Mutating a minibinder against a type I restriction modification DNA specificity domain-containing protein

The target is a bacterial type I restriction modification DNA specificity domain-containing protein.

Target sequence: MAKTIFKEMFPNVNEGTDEIGSYIKNYDRNRKPLSKKQRSQIPGKYRYIGATSVNDYINKYNFDGIYLLLGEDGTVQDQNGFPILQYIHGRFWPNNHAHVLQGKNVSTEWLYLFFLQRNIKGIVTGAVQKKISQRNLNSLTIKAPDDCELTRFDSRMKPIFSKIRSLEDENIILSKLKQELLEHYF

Starting minibinder sequence: QVEKLLKEFSKRARGLKPQEAKAYAEELSRKVDKFSPEEKREFKTRVTLILDQLQGENPQFFSGLLNQ

Modelled complex:
């Protein structure tokens, strides 16, 4: 549904000479990576999130909101050359192996759907240790989206992404219930 | 008795609020303490399967919202 709507409304988004960097807020300088030893000293309920998945749970967070994580080094693309993406909401602590992004003059949801369909093989550098640098990420060319279409898109996306966030929240609650049952009462 | 508690669990787990998880686990523990060892093993196995099923459905809905 969301991908189809994005393709219908922005069919030429991969064409043009504008740079996607104009539509990205990058929060990489706000990352504060923690070693495994440091994390083992502060266990808790907040997600510590790596390039591809949640790696640990710790007792503090430094981000709270809706963010897009994009793999920066290590595993940076899937088998077809598309980026490794995580749509994250709520309180979390990212490591330094994923770019931490929001939309700028576009919604974070628009930016997420853009990257879901954008092949990034051409901006991956390195032989053994693959990387997507901030500079190369920002240099991807697009056809600048129209503000009127962005407003319509966001309106159509609002109920869809509200449900997506609700599903994530429900699984967090179910995981806590499972933990309580298995560790303390069975 | 096990089947009745499992049906109740299936319904209530979906609507659980974050602050209720510990209290509900305590409630279940007290009821399960009255079961035979065999019934306790059956309940634990089946409640784990129910939780795994519920958590597995949500990524499928998420994928559907993106792709359909």
């Amino acid at each position: 549904m969301a991908k189809t709507i994005f393709k219908e409304m922005f069919p030429n988004v991969n064409e043009g000479t504008d740079e996607i960097g104009s539509y990205i807020k990058n929060y990489d300088r706000n990352r504060k990576p923690l070693s495994k030893k440091q994390r083992s000293q502060i266990p808790g309920k907040y997600r510590y999130i790596g390039a591809t998945s949640v790696n640990d749970y710790i007792n503090k967070y430094n981000f709270d909101g809706i963010y897009l994580l994009l793999g920066e080094d290590g595993t940076v693309q899937d088998q077809n050359g598309f980026p490794i993406l995580q749509y994250i909401h709520g309180r979390f602590w990212p490591n330094n192996h994923a770019h931490v992004l929001q939309g700028k003059n576009v919604s974070t949801e628009w930016l997420y759907l853009f990257f879901l369909q954008r092949n990034i093989k051409g901006i991956v550098t390195g032989a053994v240790q693959k990387k997507i640098s901030q500079r190369n990420l920002n240099s991807l060319t697009i056809k600048a989206p129209d503000d009127c279409e962005l407003t319509r898109f966001d309106s159509r996306m609002k109920p869809i992404f509200s449900k997506i966030r609700s599903l994530e929240d429900e699984n967090i609650i179910l995981s806590k219930l499972k933990q309580e049952l298995l560790e303390h009462y069975f | 008795q096990v089947e009745k508690l499992l049906k109740e669990f299936s319904k209530r787990a979906r609507g659980l609020k974050p602050q209720e998880a510990k209290a509900y686990a305590e409630e279940l523990s007290r009821k399960v303490d009255k079961f035979s060892p065999e019934e306790k093993r059956e309940f634990k196995t089946r409640v784990t399967l129910i939780l795994d099923q519920l958590q597995g459905e949500n990524p499928q809905f998420f994928s559907g919202l993106l792709n359909q």

All structures here are predicted, and every effect on binding is judged from their computed interface scores, not measured.

1. Q: What happens when the binder's third helix takes the mutation leucine 66 to alanine? A: The mutant ranks lower, so the starting design remains the parent sequence, the best design so far on which each mutant is built. Leu66 rests against target Tyr112, and its backbone hydrogen bonds to target Met1, Ala2 and Lys3. Alanine keeps the bonds to Ala2 and Lys3 but loses Met1 and Tyr112. Elsewhere, binder Gln68 gains packing with target Met1, while binder Gln55 loses a backbone hydrogen bond to target Asn171. A methyl group is probably too small to replace leucine's hydrophobic contact.

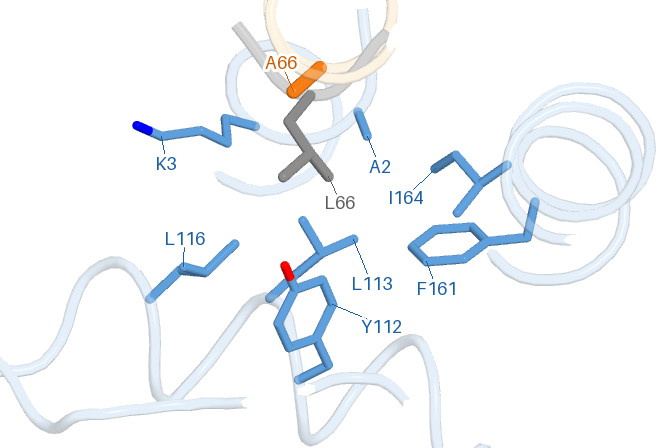
Leucine 66 to alanine, with the old side chain gray, the new one orange, and target residues including Ala2, Lys3 and Tyr112 blue. Throughout, dashed lines are the polar contacts of just the one model drawn; the discussion ignores those that don't recur across predictions.

2. Q: How does aspartate 52 to proline, in the same binder helix, fare? A: It ranks far lower and is dropped. Asp52 forms a salt bridge with target Lys178, whereas the mutant cannot be placed reliably on the target. Proline removes the charge and also tends to break helices, so either effect could be responsible.

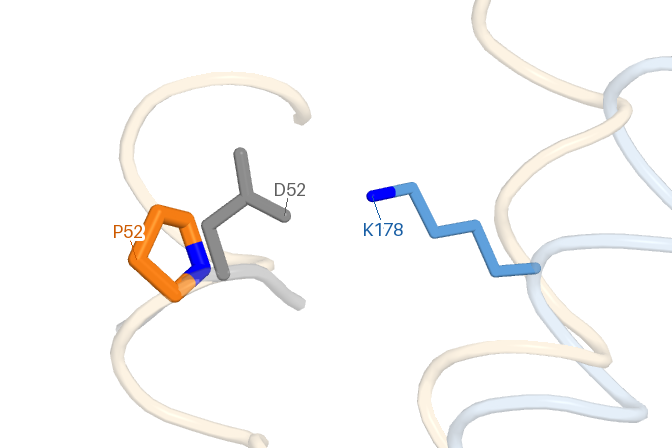
Aspartate 52 to proline near target Lys178, with the mutant laid onto the earlier design's pose.

3. Q: What if the binder combines leucine 16 to phenylalanine, leucine 51 to tyrosine and leucine 65 to lysine? A: By the model, this mutant is far less likely to bind, and the parent sequence stays. Leu16, in a loop, touches target Leu177. In the third helix, Leu51 meets target Leu174 and Lys178, and Leu65 lies against target Ile160, Lys163 and Ile164. No trustworthy arrangement emerges for the mutant. Bulkier rings or a new charge may disturb this largely hydrophobic packing, but their effects cannot be separated.

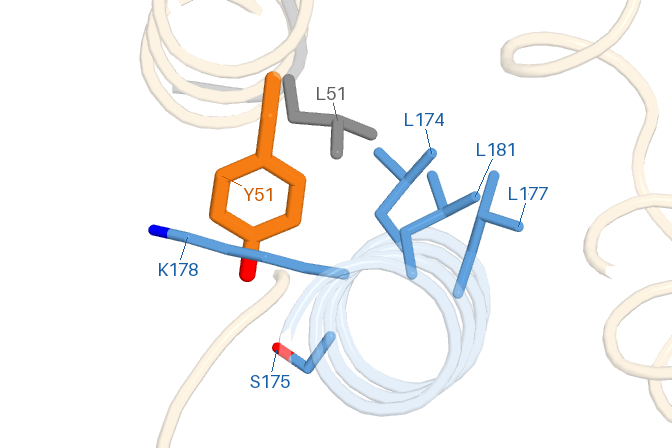
Leucine 51 to tyrosine, overlaid on the earlier design's pose, near target Leu174, Leu177, Lys178 and Leu181.

4. Q: Where does arginine 14 to tyrosine, in the loop after the binder's first helix, place the design? A: It is far inferior by the score and is set aside. Arg14 only grazes target Glu170, yet with tyrosine the binder's position becomes uncertain. Attraction between the opposite charges may matter, though so faint a contact does not explain so large a drop.

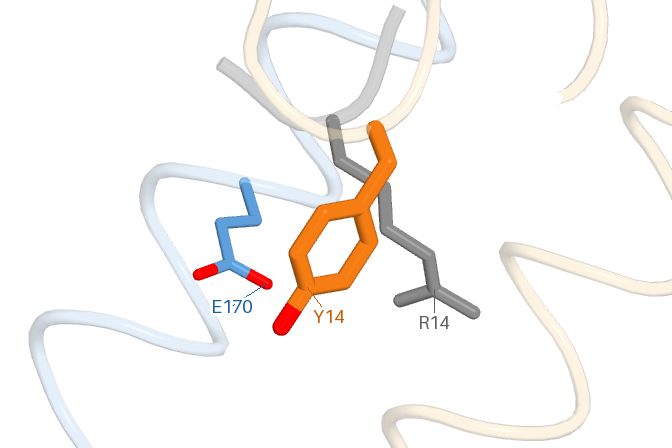
Arginine 14 to tyrosine beside target Glu170.

5. Q: What does leucine 66 to glutamine do to the binder? A: It is predicted to diminish binding greatly, so leucine stays. The parent's packing against target Tyr112 and backbone bonds to the start of the target chain give way to a complex the model cannot settle on. Glutamine is close to leucine in size but polar, which suggests that this site needs hydrophobic character as well as bulk.

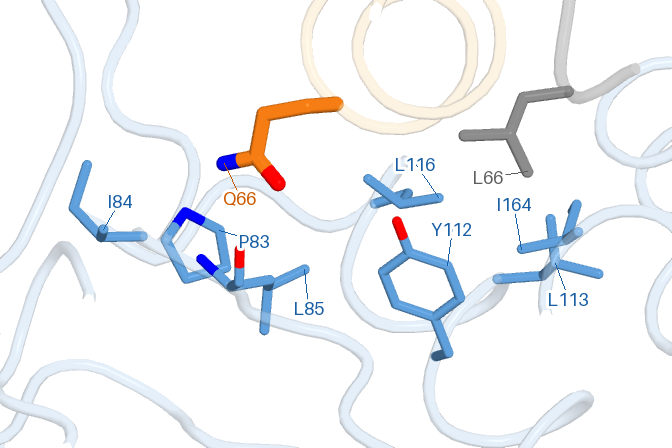
Leucine 66 to glutamine, laid onto the earlier design's pose, among target residues including Tyr112, Leu113, Leu116 and Ile164.

6. Q: What follows from lysine 44 to isoleucine in the binder's third helix? A: The mutant ranks higher and becomes the parent sequence. Lys44 touches the target's terminal Phe186, whereas isoleucine nestles against target Leu181, Leu182 and Tyr185. A branched, uncharged side chain plausibly suits this hydrophobic patch better. Other contacts shift too: target Tyr185 leaves binder Ala25 and Glu26, giving up a hydrogen bond to the latter, and meets binder Val32. Binder Ser29 now reaches target His184, and binder Arg14 settles against target Glu170.

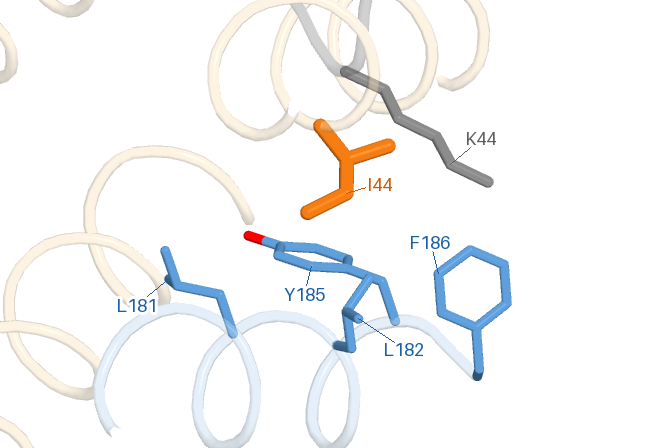
Lysine 44 to isoleucine with target Leu181, Leu182, Tyr185 and Phe186.

7. Q: With Ile44 in the binder, how does leucine 66 to alanine compare? A: It ranks far lower than the new parent sequence and is not kept. Here Leu66 contacts both Tyr112 and Leu116 of the target. Alanine reaches neither and retains its backbone bond only to target Lys3. Binder Asn67 loses its hydrogen bond to that lysine, and new bonding between binder Gln68 and target Thr4 evidently does not compensate. Lost hydrophobic packing is again a likely cause.

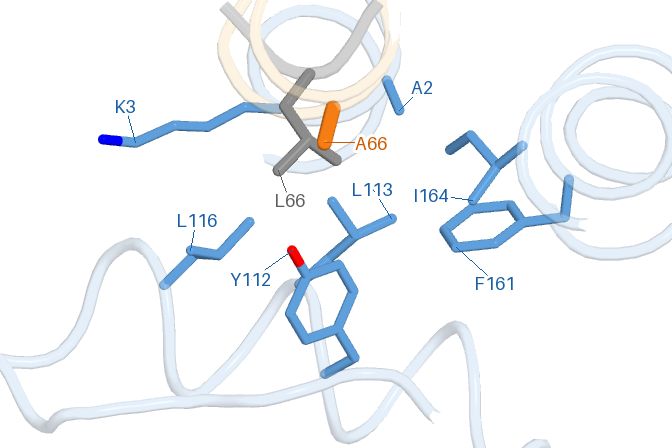
Leucine 66 to alanine near target Lys3, Tyr112, Leu116 and their neighbours.

8. Q: What is the effect of glutamine 55 to arginine, midway along the binder's third helix? A: The ranking is about the same, and the parent sequence is retained. Like glutamine, arginine lies against target Asn171 and Leu174 and hydrogen bonds to target Ser175. Its backbone still bonds to Asn171, but the bond to that residue's own backbone is gone, and its positive charge sits near target Lys178. The preserved contacts may be why the swap is tolerated.

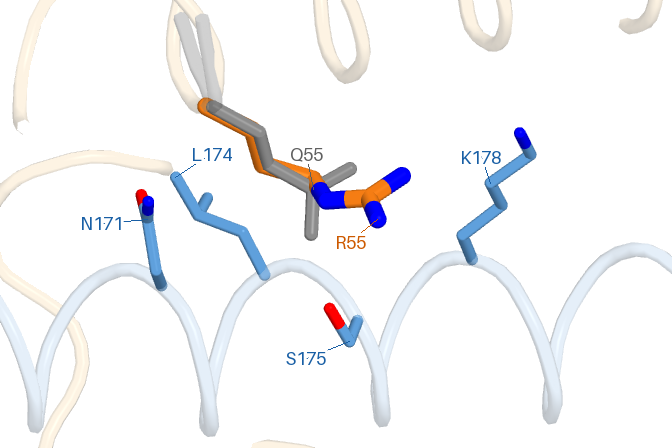
Glutamine 55 to arginine with target Asn171, Leu174, Ser175 and Lys178.

9. Q: How does the binder respond to a charge reversal, arginine 41 to glutamate? A: By the model, it is about as likely to bind as before, and the mutation is not carried forward. This third-helix position has no consistent contact with the target in either form, which probably explains why its charge matters so little.

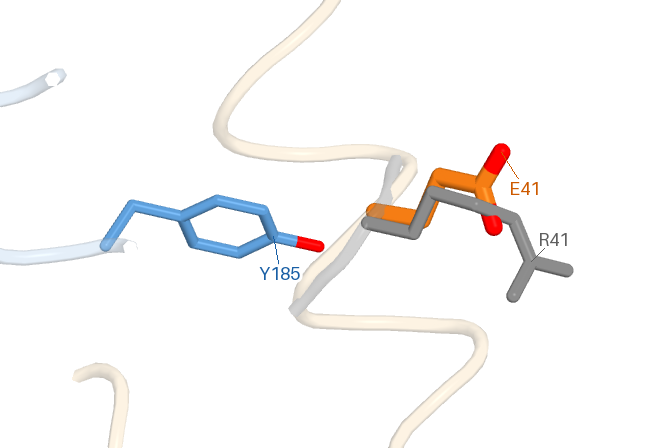
Arginine 41 to glutamate, shown with target Tyr185.

10. Q: What comes of lysine 22 to tyrosine in the binder's second helix? A: The mutant is inferior by the score, so lysine remains. Both side chains lean on target Glu180, but the mutant loses the contact between binder Val47 and target Leu181. That loss may contribute, as may removing a positive charge beside the glutamate, although no salt bridge is modelled there.

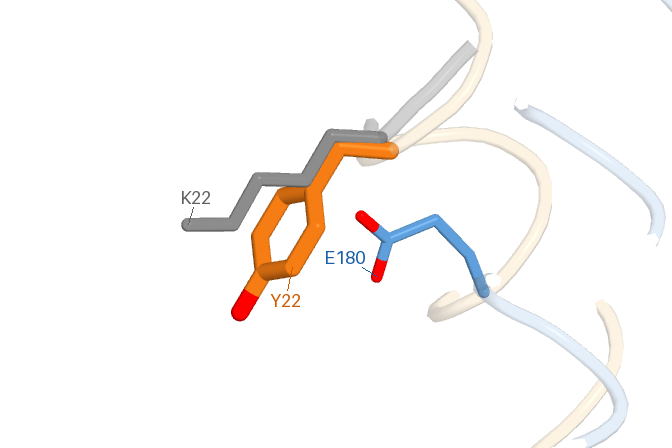
Lysine 22 to tyrosine next to target Glu180.

11. Q: How does leucine 66 to tyrosine affect the binder? A: It is predicted to diminish binding sharply and is discarded. Leucine fits against target Tyr112 and Leu116, while the tyrosine mutant has no dependable placement. Its large ring and hydroxyl may be hard to accommodate. Together with alanine and glutamine, this points to a preference for a medium-sized, nonpolar side chain.

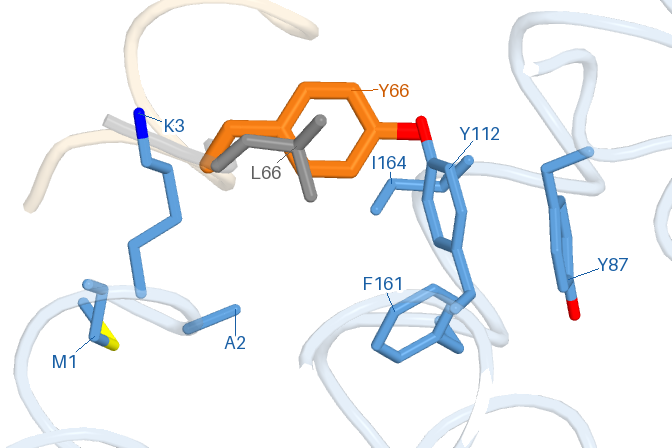
Leucine 66 to tyrosine amid target residues including Tyr87, Tyr112, Phe161 and Ile164.

12. Q: What happens with phenylalanine 9 to glycine, lysine 17 to methionine and glutamine 68 to threonine together in the binder? A: The mutant ranks far lower, leaving the parent sequence unchanged. In the parent, Phe9 of the first helix meets target Leu177, loop residue Lys17 brushes target Ile173, and terminal Gln68 shares a backbone hydrogen bond with target Met1. The mutant complex is too uncertain to read contacts from. Glycine removes an aromatic ring and can loosen a helix, making it a suspect, but none of these mutations is tested alone.

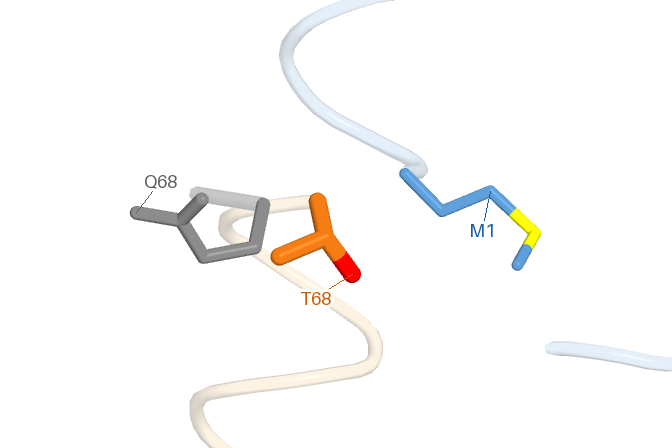
Glutamine 68 to threonine beside target Met1.

13. Q: Where does a binder with arginine 14 to methionine, leucine 16 to tyrosine and leucine 65 to methionine land? A: It is far less likely to bind, by the model, and is not adopted. In the parent's loop, Arg14 now forms a salt bridge with target Glu170 and Leu16 touches target Leu177, while binder Leu65 sits against target Lys163 and Ile164. The model finds no convincing way to seat the mutant. Methionine cannot keep the salt bridge, but altered packing at the other positions could matter just as much.

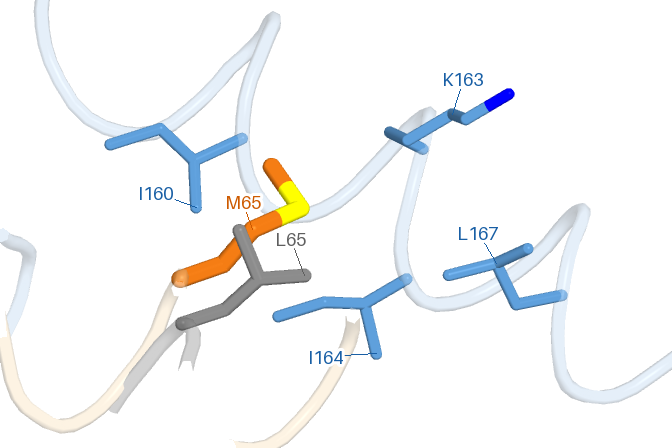
Leucine 65 to methionine with target Ile160, Lys163, Ile164 and Leu167.

14. Q: What does phenylalanine 62 to isoleucine, in the binder's third helix, do? A: It is predicted to boost binding and joins Ile44 in the parent sequence. Phenylalanine contacts target Ile164, and isoleucine keeps that contact while adding target Leu167. One turn along the helix, binder Leu66 gains packing with target Phe161 and Ile164. The smaller side chain, still hydrophobic, may let this end of the helix fit more snugly.

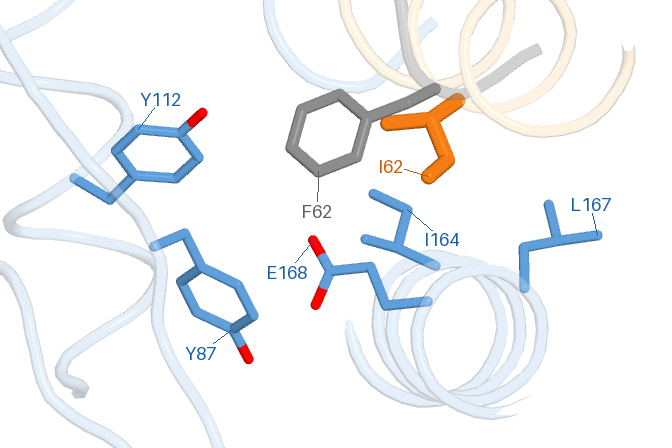
Phenylalanine 62 to isoleucine near target residues including Tyr112, Ile164 and Leu167.

15. Q: With Ile62 in the binder, how does glutamine 55 to arginine fare? A: It is roughly level by the score, so glutamine stays. Arginine again preserves contact with target Asn171, Leu174 and Ser175, loses the bond to the Asn171 backbone, and brings a like charge close to target Lys178. In both backgrounds, the position seems to accept arginine without profiting from it.

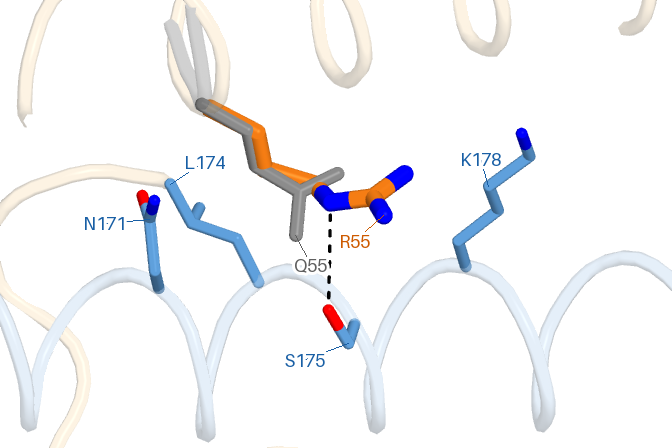
Glutamine 55 to arginine alongside target Asn171, Leu174, Ser175 and Lys178.

16. Q: What if the binder combines alanine 25 to leucine, serine 29 to lysine and asparagine 67 to phenylalanine? A: This mutant is superior by the score and becomes the parent sequence. In the second helix, Leu25 adds target Leu177 to alanine's contacts with target Glu180 and Leu181. Lys29 keeps target His184 and adds packing and a backbone hydrogen bond with target Tyr185. In the third helix, Phe67 trades a hydrogen bond to target Lys3 for packing against Lys3 and Leu116. Binder Gly15 and Asp33 gain hydrogen bonds to target Glu170 and Tyr185, respectively, while binder Phe9, Ala21 and Lys22 lose their packing with the target. Larger side chains may cover the surface better, but no single mutation can be credited.

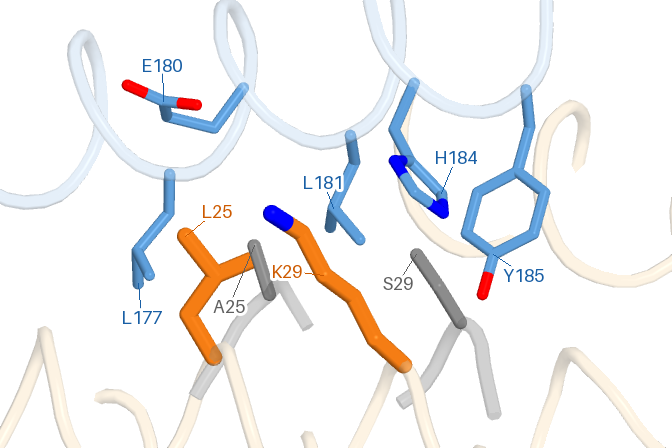
Alanine 25 to leucine and serine 29 to lysine with target Leu177, Glu180, Leu181, His184 and Tyr185.

The best design overall is this last mutant, which carries Leu25, Lys29, Ile44, Ile62 and Phe67. It ranks far higher than the starting design, and its interface is predicted with confidence.

Final sequence: QVEKLLKEFSKRARGLKPQEAKAYLEELKRKVDKFSPEEKREFITRVTLILDQLQGENPQFISGLLFQ

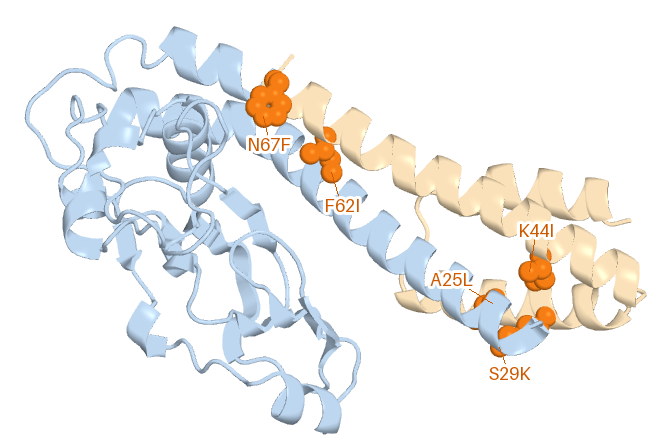
The whole final complex, with the target pale blue, the binder pale orange and side chains that differ from the start as orange spheres.

The predictions favor a binder that lays hydrophobic side chains along the target's last helix, from Phe161 to Tyr185. The clearest evidence is for isoleucine at binder position 44, against target Leu181 and Tyr185, and at position 62, against target Ile164 and Leu167. Binder position 66 favors leucine beside target Tyr112. Binder Leu51, Leu54, Phe61 and Leu65 extend this surface, though none is tested alone, and Leu25, Lys29 and Phe67 are supported only as a set.

The favored design also pairs binder Arg14 with target Glu170 and binder Asp52 with target Lys178, while binder Gln55 and Asn58 hydrogen bond around target Asn171. Arginine at binder position 55 and glutamate at 41 make little predicted difference. In the binder, the predictions argue against small, polar or bulky replacements at 66, proline at 52, and tyrosine in place of the positive charges at 14 and 22.